Q: What is the target, and what is its binding site like?

A: It is coenzyme PQQ synthesis protein D from Thermoanaerobacteraceae, or possibly one domain of it. The site is mostly strands and loops, with lysines and arginines set among hydrophobic side chains.

Q: Here is the target sequence: MAKKNNNFMLYVPIHSKKLMWEENDNIVKLLFRHDKIVERLVRLFIKRPKITTIELDEIGSTVWKLIDGKRTVYDIGIKLKEVYGDKAEPTYDRLNKYLRYLHQNGWIRWRIQ

The binder is an antibody Fv, which starts as: VH: QVQLVQSGAEVKKPGASVKVSCKGSGYTFTDYFMHWVRQAPGQRLEWIGEIQPITGKTKYNQKFKGRVTLTVDISASTAYMELSSLRSEDTAVYYCARDIPPGDLVALDIWGQGTLVTVSS VL: DVVMTQSPLSLPVTPGEPASISCRSSQSLQDLDGYNYLNWYLQKPGQSPQLLIYGASNRFSGVPDRFSGSGSGTDFTLKISRVEAEDVGVYYCMQDAFEPDTFGQGTKVEIK

Predicted complex (target, then binder):
């Protein structure tokens, strides 16, 4: 049985393999092909959109780009402090909530250590 | 009917390049990632890389980095794999394979018929 | 790279009897959510590989229920409850937890 690590700071996030995204001017857009939930609602009420997009804000885009399957949550927080200084505080409270949100949506996974 | 049809067999000399095509039909080409896998005689299957048709983004097995290029032509619903600086050990059957959309698992549901590339002097 | 080791490499079977194929990985394929990044493929003679099992235990659409996958972490098993003549070919396990994706050596199943 794989040993569960209780220290979230040691988790290594990685982008979901099948999630499409692109970057423009340091802002990340996530691209979704016919999301099952969205597709069902669209088919009932409106014409089918081909691609649904979600734009991440500046800090969210920076976090997204720091997710490389190598950096721990701790490492990402260090880089956020370097880029944003005091504006990133409380860094790990915000970062942890954001990463759990991304994971909950299936947009990232945790790398097997 | 969903299918992937690959270009025909190739015979090449060491140092040359080969470009294999893989045409998808019966489905929306841009909805699926495309993978390339090869099988040398008597050897196990070997993953080469993947390409996202919409974004053009690629991932490569580092074993082939610098020698392989994956591309797509969306208007032709066709993926391409180009392998350069061929060696005799590159002799193999090369497959394209479609990755099914849901989940984070690589699940290759539809495979091309394979393209034999023979590298000999 | 993650090394995938299959056992046995050759498996002669009598039709109607069960068959079992083992696959071991050099690293755990189970993530923190309990998912196992292991797939099984069958390559019938003269054909391209076809997907049988994904995520260690999920049967792909159209695959007969005599095929089942099990295991977790580093040890995985594919079972055929009653082998039929159409089941001959080479069975491969594949991991997609770590880049690059890697395959086992294959297990050749043939009728004796």
């Amino acid at each position: 049985m794989a040993k569960k690590n209780n220290n979230f700071m040691l988790y290594v996030p990685i982008h979901s393999k099948k999630l499409m995204w692109e970057e423009n001017d340091n802002i990340v857009k996530l691209l979704f092909r016919h999301d099952k939930i969205v597709e069902r609602l669209v088919r009932l009420f409106i014409k089918r959109p081909k691609i649904t997009t979600i734009e991440l804000d500046e800090i969210g885009s920076t976090v997204w780009k720091l997710i490389d399957g190598k950096r721990t949550v701790y490492d990402i927080g260090i880089k956020l402090k370097e880029v944003y200084g005091d504006k990133a505080e409380p860094t790990y409270d915000r970062l942890n909530k954001y990463l759990r949100y991304l994971h909950q949506n299936g947009w990232i996974r945790w790398r097997i250590q | 009917q969903v299918q992937l049809v690959q270009s025909g067999a190739e015979v090449k000399k060491p140092g040359a390049s080969v470009k294999v095509s893989c045409k998808g039909s019966g489905y929306t080409f841009t909805d699926y990632f495309m993978h390339w896998v090869r099988q040398a005689p008597g050897q196990r299957l070997e993953w080469i890389g993947e390409i996202q048709p919409i974004t053009g983004k690629t991932k490569y097995n580092q074993k082939f980095k610098g020698r392989v290029t994956l591309t797509v032509d969306i208007s032709a619903s066709t993926a391409y794999m180009e392998l350069s600086s061929l060696r005799s050990e590159d002799t193999a059957v090369y497959y394209c394979a479609r990755d099914i959309p849901p989940g984070d698992l690589v699940a290759l549901d539809i495979w091309g018929q394979g393209t034999l590339v023979t590298v000999s002097s | 790279d993650v090394v995938m080791t299959q056992s046995p490499l050759s498996l002669p079977v009598t039709p109607g009897e069960p068959a079992s194929i083992s696959c071991r990985s050099s690293q755990s394929l189970q993530d923190l959510d309990g998912y196992n990044y292991l797939n099984w493929y069958l390559q019938k003679p003269g054909q391209s590989p076809q997907l049988l099992i994904y995520g260690a235990s999920n049967r792909f659409s159209g695959v007969p229920d005599r095929f089942s996958g099990s295991g977790s972490g580093t040890d995985f098993t594919l079972k055929i409850s009653r082998v039929e003549a159409e089941d001959v070919g080479v069975y491969y396990c594949m991991q997609d937890a770590f880049e690059p994706d890697t395959f086992g050596q294959g297990t050749k199943v043939e009728i004796k």

How should I read the comparisons?

A: Structures and binding outcomes alike are computer predictions, with nothing measured. HC and LC denote the binder's heavy and light chains, each numbered sequentially instead of by an antibody scheme. Every trial modifies the incumbent, the best design so far, and is compared with it.

Q: The first trial is LC S28A/D33K, in CDR-L1. S28 grazes target A2 and I112, and D33 hydrogen-bonds to target H103. What happens?

A: Predicted affinity decreases sharply, and the start remains the incumbent. No reliable pose emerges, so there are no new contacts to read. A lysine may be unwelcome on this basic surface, but the trial does not separate the replacements.

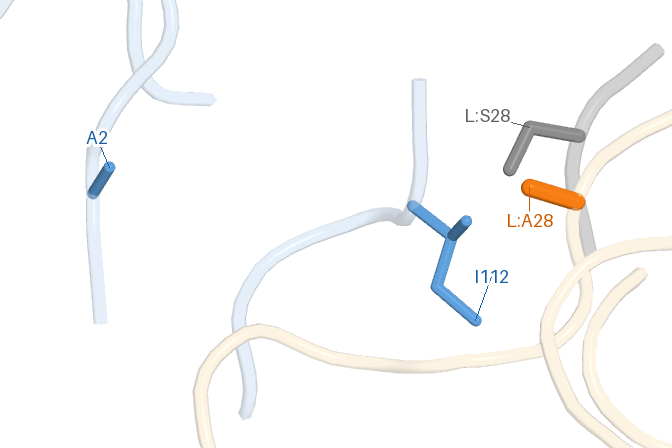
LC S28A with target A2 and I112, showing the old side chain in gray, the new one in orange and target residues in blue. In every panel, a dashed line is a polar contact in that particular model; the text goes by what most predictions agree on, which may be fewer bonds.

Q: HC L105, in CDR-H3, hydrogen-bonds through its backbone to target K18. What does L105F do?

A: It is predicted to improve binding and is carried forward. F105 keeps the backbone bond, and LC D96 gains a salt bridge to target K17. The ring makes no new target contact, so it may act by settling the neighboring loops.

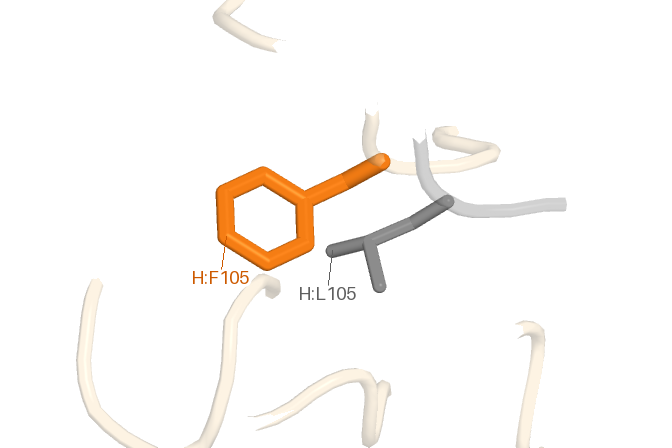
HC L105F, with no target residue near enough to be drawn.

Q: What about HC I100E with LC S28G? The backbone of I100, in CDR-H3, bonds to target K18, while S28 just brushes target I112.

A: This variant is a poorer predicted binder and is dropped. E100 and G28 preserve those contacts, but the bridge from LC D96 to target K17 disappears. That loss may contribute, though either replacement could be responsible.

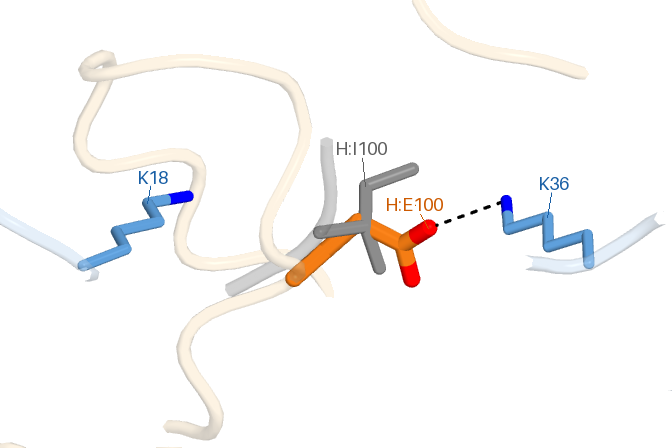
HC I100E with target K18 and K36.

Q: LC D33M replaces the aspartate that hydrogen-bonds to target H103. How does it fare?

A: It is expected to reduce affinity, so D33 stays. Methionine rests against H103 without the hydrogen bond, and HC T28 gains a bond to target K50. Nonpolar contact seems an inadequate substitute for the carboxylate's polar interaction.

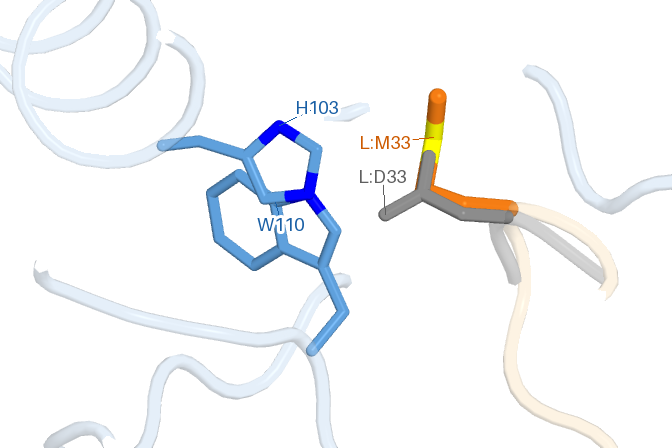
LC D33M with target H103 and W110.

Q: HC K59, in CDR-H2, has no consistent contact with the target. Does K59H matter?

A: It is predicted to impair binding severely, and the lysine is retained. Histidine has no consistent contact either, so the contacts leave this result unexplained.

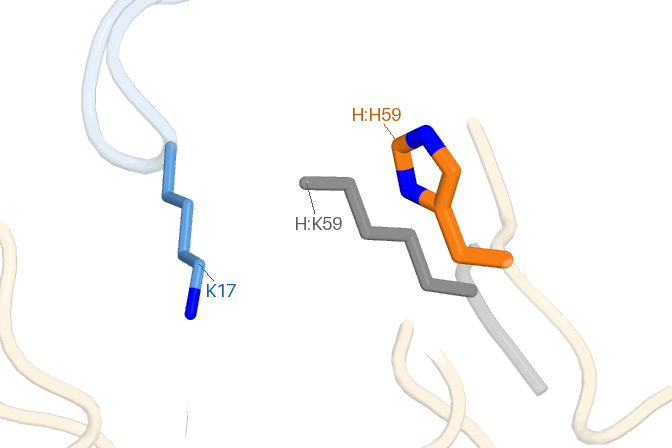
HC K59H with target K17.

Q: Next is HC Q52P/P102K. Q52 in CDR-H2 lightly touches target L19 and M20, and P102 in CDR-H3 skims target K18. What is the result?

A: Predicted affinity increases, and both replacements enter the incumbent. P52 and HC T55 now pack against target M20, while K102 still only skims K18. Closer packing around the hydrophobic methionine is a plausible reason, but neither replacement can be credited alone.

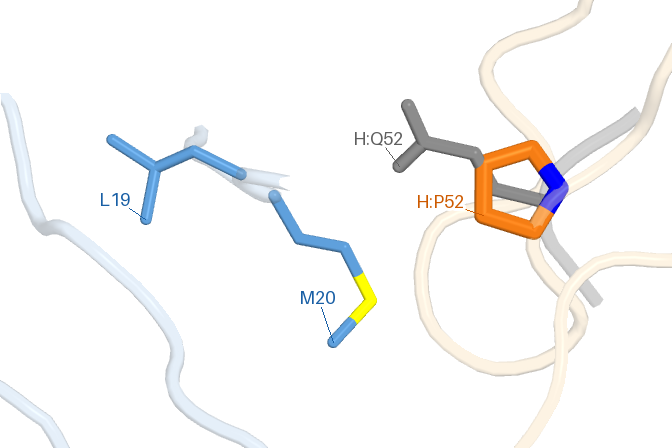
HC Q52P with target L19 and M20.

Q: HC F33, in CDR-H1, lies against target K18 and M20. What follows from F33L?

A: The variant is a far poorer predicted binder and is set aside. Leucine only grazes target K17 and K18 and no longer packs against M20. The broad ring probably covers the methionine and the lysine's hydrocarbon stem in a way that a smaller, branched side chain cannot.

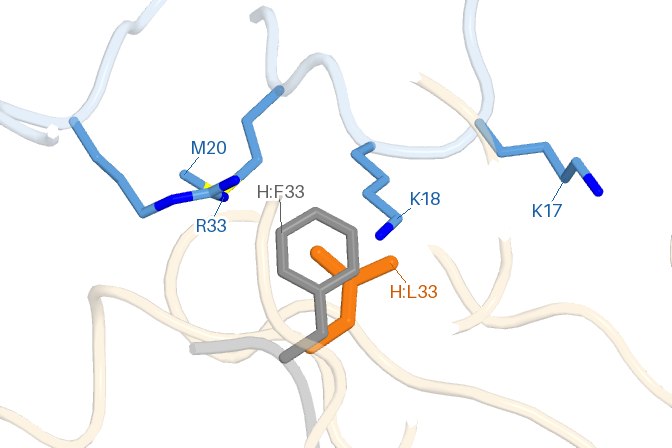
HC F33L with target K17, K18, M20 and R33.

Q: And LC D33L, another replacement for the hydrogen-bond partner of target H103?

A: Predicted affinity decreases greatly, so the incumbent stands. There is no dependable pose to inspect. With methionine also unfavorable, the likely lesson is that this position needs polar chemistry, though why leucine costs more is unclear.

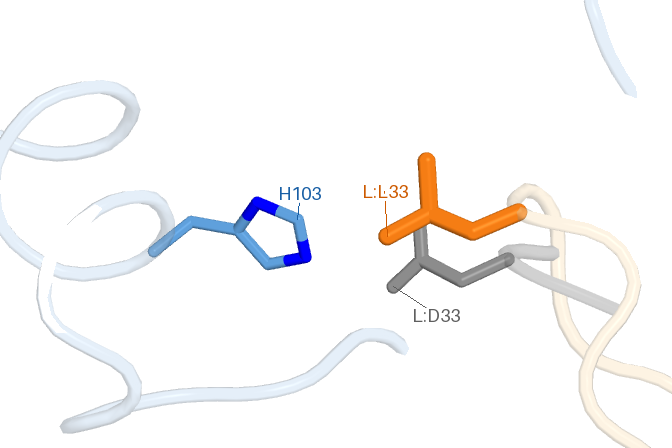
LC D33L with target H103.

Q: In the incumbent, LC Y37 of CDR-L1 rests against target R109. What does Y37D bring?

A: Predicted binding is about the same, and Y37 stays. The aspartate forms salt bridges with target K17 and R109, and among other shifts LC D31 also bridges to R109. However, HC P52 loses its packing with target M20, HC D104 a hydrogen bond to K17, and LC D31 its packing with I112. The gains and losses may cancel.

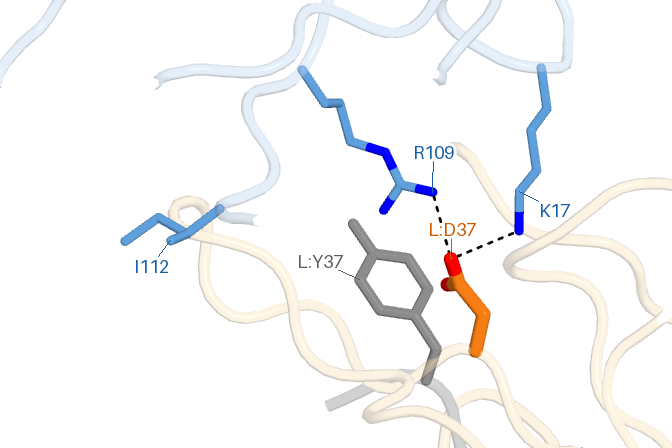
LC Y37D with target K17, R109 and I112.

Q: LC A97, in CDR-L3, makes only glancing contact with target R109 and I112. How does A97W compare?

A: It is expected to enhance affinity and joins the incumbent. Tryptophan packs against target I14, R109 and R111, with a backbone hydrogen bond to R111. Nearby, LC L32 gains a backbone-to-backbone bond with target W110 and packs against I112, which LC D31 and F98 release. LC D96 gains packing with target K17, while HC P52 loosens from M20. The large indole probably helps by covering the isoleucine and the arginine stems on these strands.

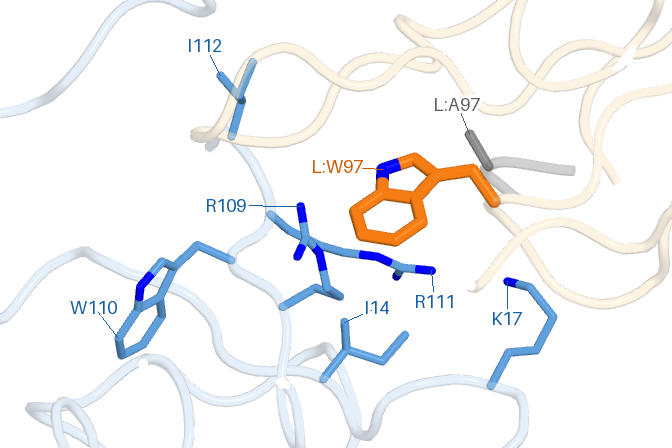
LC A97W with target I14, K17 and R109 through I112.

Q: Its neighbor LC F98 now sits against target R111. What about F98Y?

A: Predicted affinity is essentially unchanged, so F98 remains. Tyrosine makes the same contact, which suggests that the added hydroxyl has little to contribute.

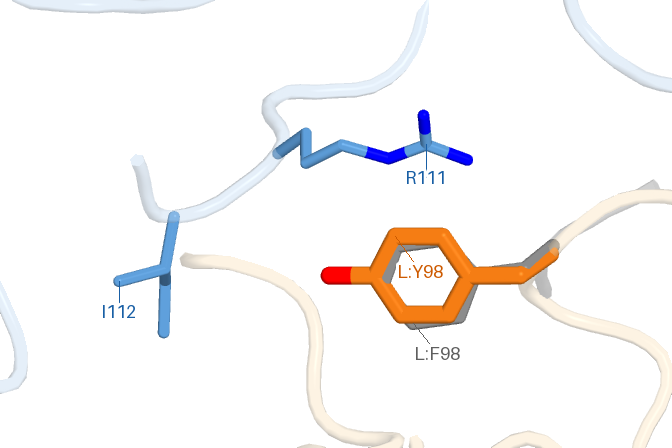
LC F98Y with target R111 and I112.

Q: HC K57, in CDR-H2, scarcely reaches target W21 in the incumbent. Does K57R alter anything?

A: The variant is a comparable predicted binder and is not adopted. Arginine does lie against W21, as its flat, charged group often does with aromatic rings, but that contact apparently adds little here.

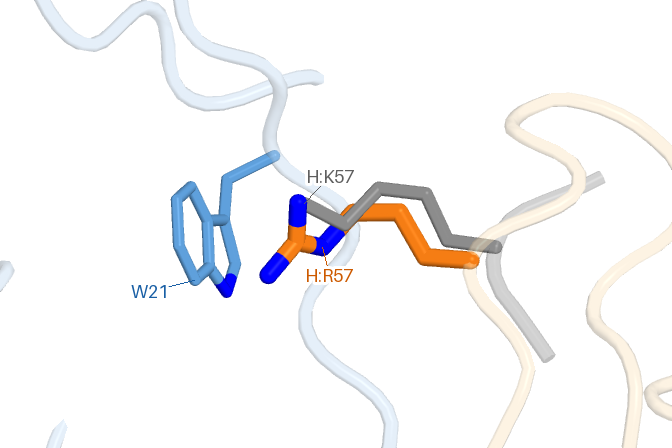
HC K57R with target W21.

Q: HC F33D puts an acid in place of the ring that covers target K18 and M20. What is predicted?

A: It is predicted to impair binding, and F33 is kept. The aspartate gives up that packing and forms a salt bridge with target R33, to which HC T30 and D31 add backbone bonds. Meanwhile, HC D104 loses contacts with target K17 and K18. The new polar links may offset part of the cost, but both replacements at this position point to the value of the ring.

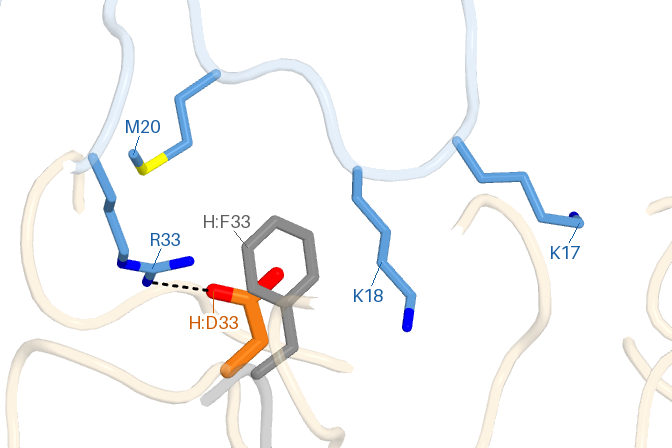
HC F33D with target K17, K18, M20 and R33.

Q: Consider HC A107D with LC Y35W. A107 in CDR-H3 has no lasting target contact, and Y35 in CDR-L1 leans on target R109. How does the pair do?

A: Predicted affinity decreases, and neither is retained. D107 finds no partner and W35 still leans on R109, but HC D104 loses its packing with target S16 and K17 and its bond to the K17 backbone. A disturbed CDR-H3 is a reasonable inference, though it cannot be assigned to one replacement.

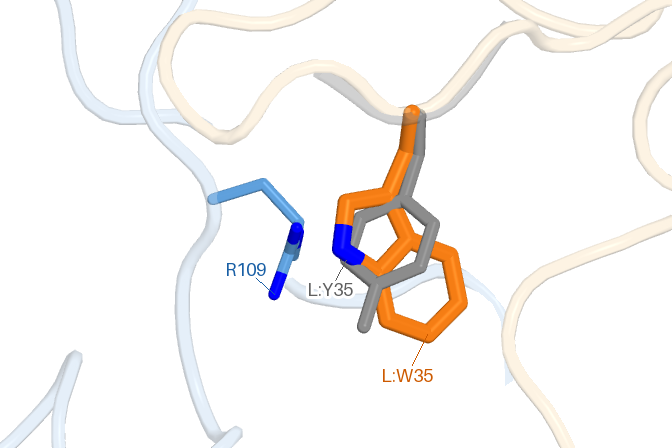
LC Y35W with target R109.

Q: HC P52 now touches target M20 only lightly. What does P52I do?

A: It leaves predicted binding roughly level, so proline stays. Isoleucine packs against M20, but HC T55 stops doing so, and HC D31 loses its packing with target R33. Contact seems to be redistributed without a net benefit.

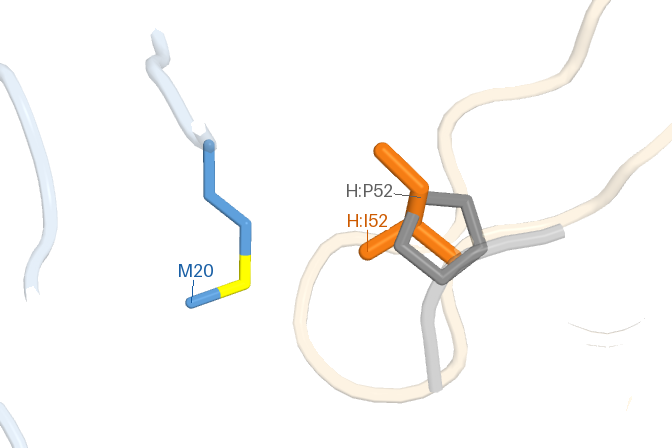
HC P52I with target M20.

Q: LC W97 covers target I14, R109 and R111 and has a backbone bond to R111. What happens with W97Y?

A: This replacement is expected to reduce affinity, and tryptophan is kept. Tyrosine preserves both interactions with R111 but loses the packing with I14 and R109. HC D104 also loses its bond to the target K18 backbone, while gaining contact with R109. Since alanine and tyrosine both rank below tryptophan, the breadth of the double ring probably matters.

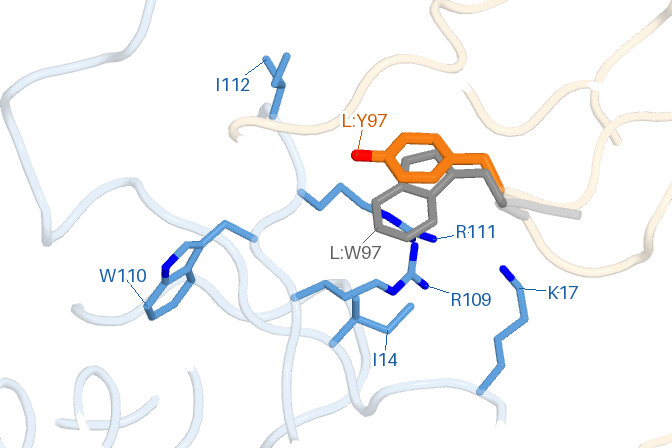
LC W97Y with target I14, K17 and R109 through I112.

Q: HC T28, in CDR-H1, has no stable target contact in the incumbent. What comes of T28D?

A: No appreciable change in affinity is predicted, and T28 stays. Aspartate forms a salt bridge with target K50. If that pair is exposed, competition from water could explain why it is worth so little.

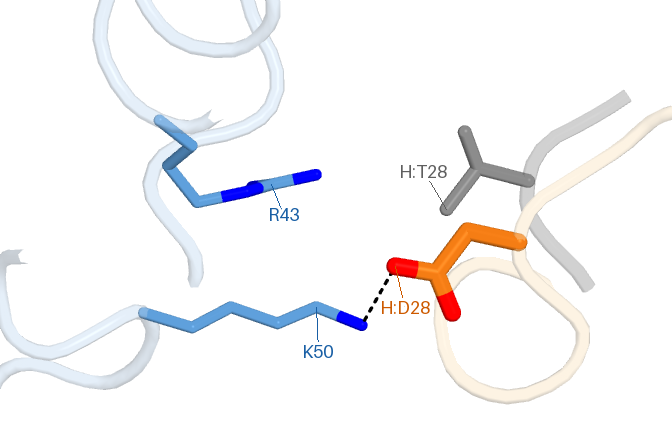
HC T28D with target R43 and K50.

Q: Which design ranks best overall?

A: The one carrying HC Q52P/P102K/L105F and LC A97W. It is a far better predicted binder than the start, and its interface is modelled with confidence.

Its sequence is: VH: QVQLVQSGAEVKKPGASVKVSCKGSGYTFTDYFMHWVRQAPGQRLEWIGEIPPITGKTKYNQKFKGRVTLTVDISASTAYMELSSLRSEDTAVYYCARDIPKGDFVALDIWGQGTLVTVSS VL: DVVMTQSPLSLPVTPGEPASISCRSSQSLQDLDGYNYLNWYLQKPGQSPQLLIYGASNRFSGVPDRFSGSGSGTDFTLKISRVEAEDVGVYYCMQDWFEPDTFGQGTKVEIK

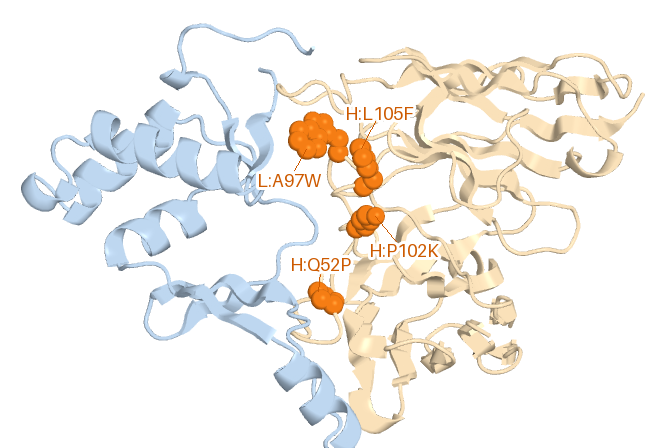
The whole final complex, with the target in pale blue, the binder in pale orange and side chains that differ from the start as orange spheres.

Q: What does this target want from a binder?

A: The predictions favor broad aromatic side chains on two patches, supported by well-placed acids. On the patch around target K17, K18 and M20, they favor phenylalanine at HC 33 over leucine or aspartate. HC I54 and T55 add packing against M20, HC D99 bridges to K18, and HC D104 bonds to the backbone of K17 and K18, although these four binder positions are not varied. Phenylalanine is preferred to leucine at HC 105, probably for indirect reasons, and HC P52 and K102 are supported as a pair.

On the patch around target I14 and R109 through I112, they favor tryptophan at LC 97, with LC L32 packing nearby. They also favor aspartate at LC 33, which in the final design hydrogen-bonds to target H103 and bridges to R109.

The predictions argue against shrinking the rings at HC 33 and LC 97, making LC 33 hydrophobic, or loosening the hold of HC D104 on the target loop. They also disfavor histidine at HC 59, despite the lack of a steady contact there. LC Y37D and F98Y and HC T28D, P52I and K57R are each tolerated without a predicted gain, so even on this basic surface an extra salt bridge or contact is not enough by itself.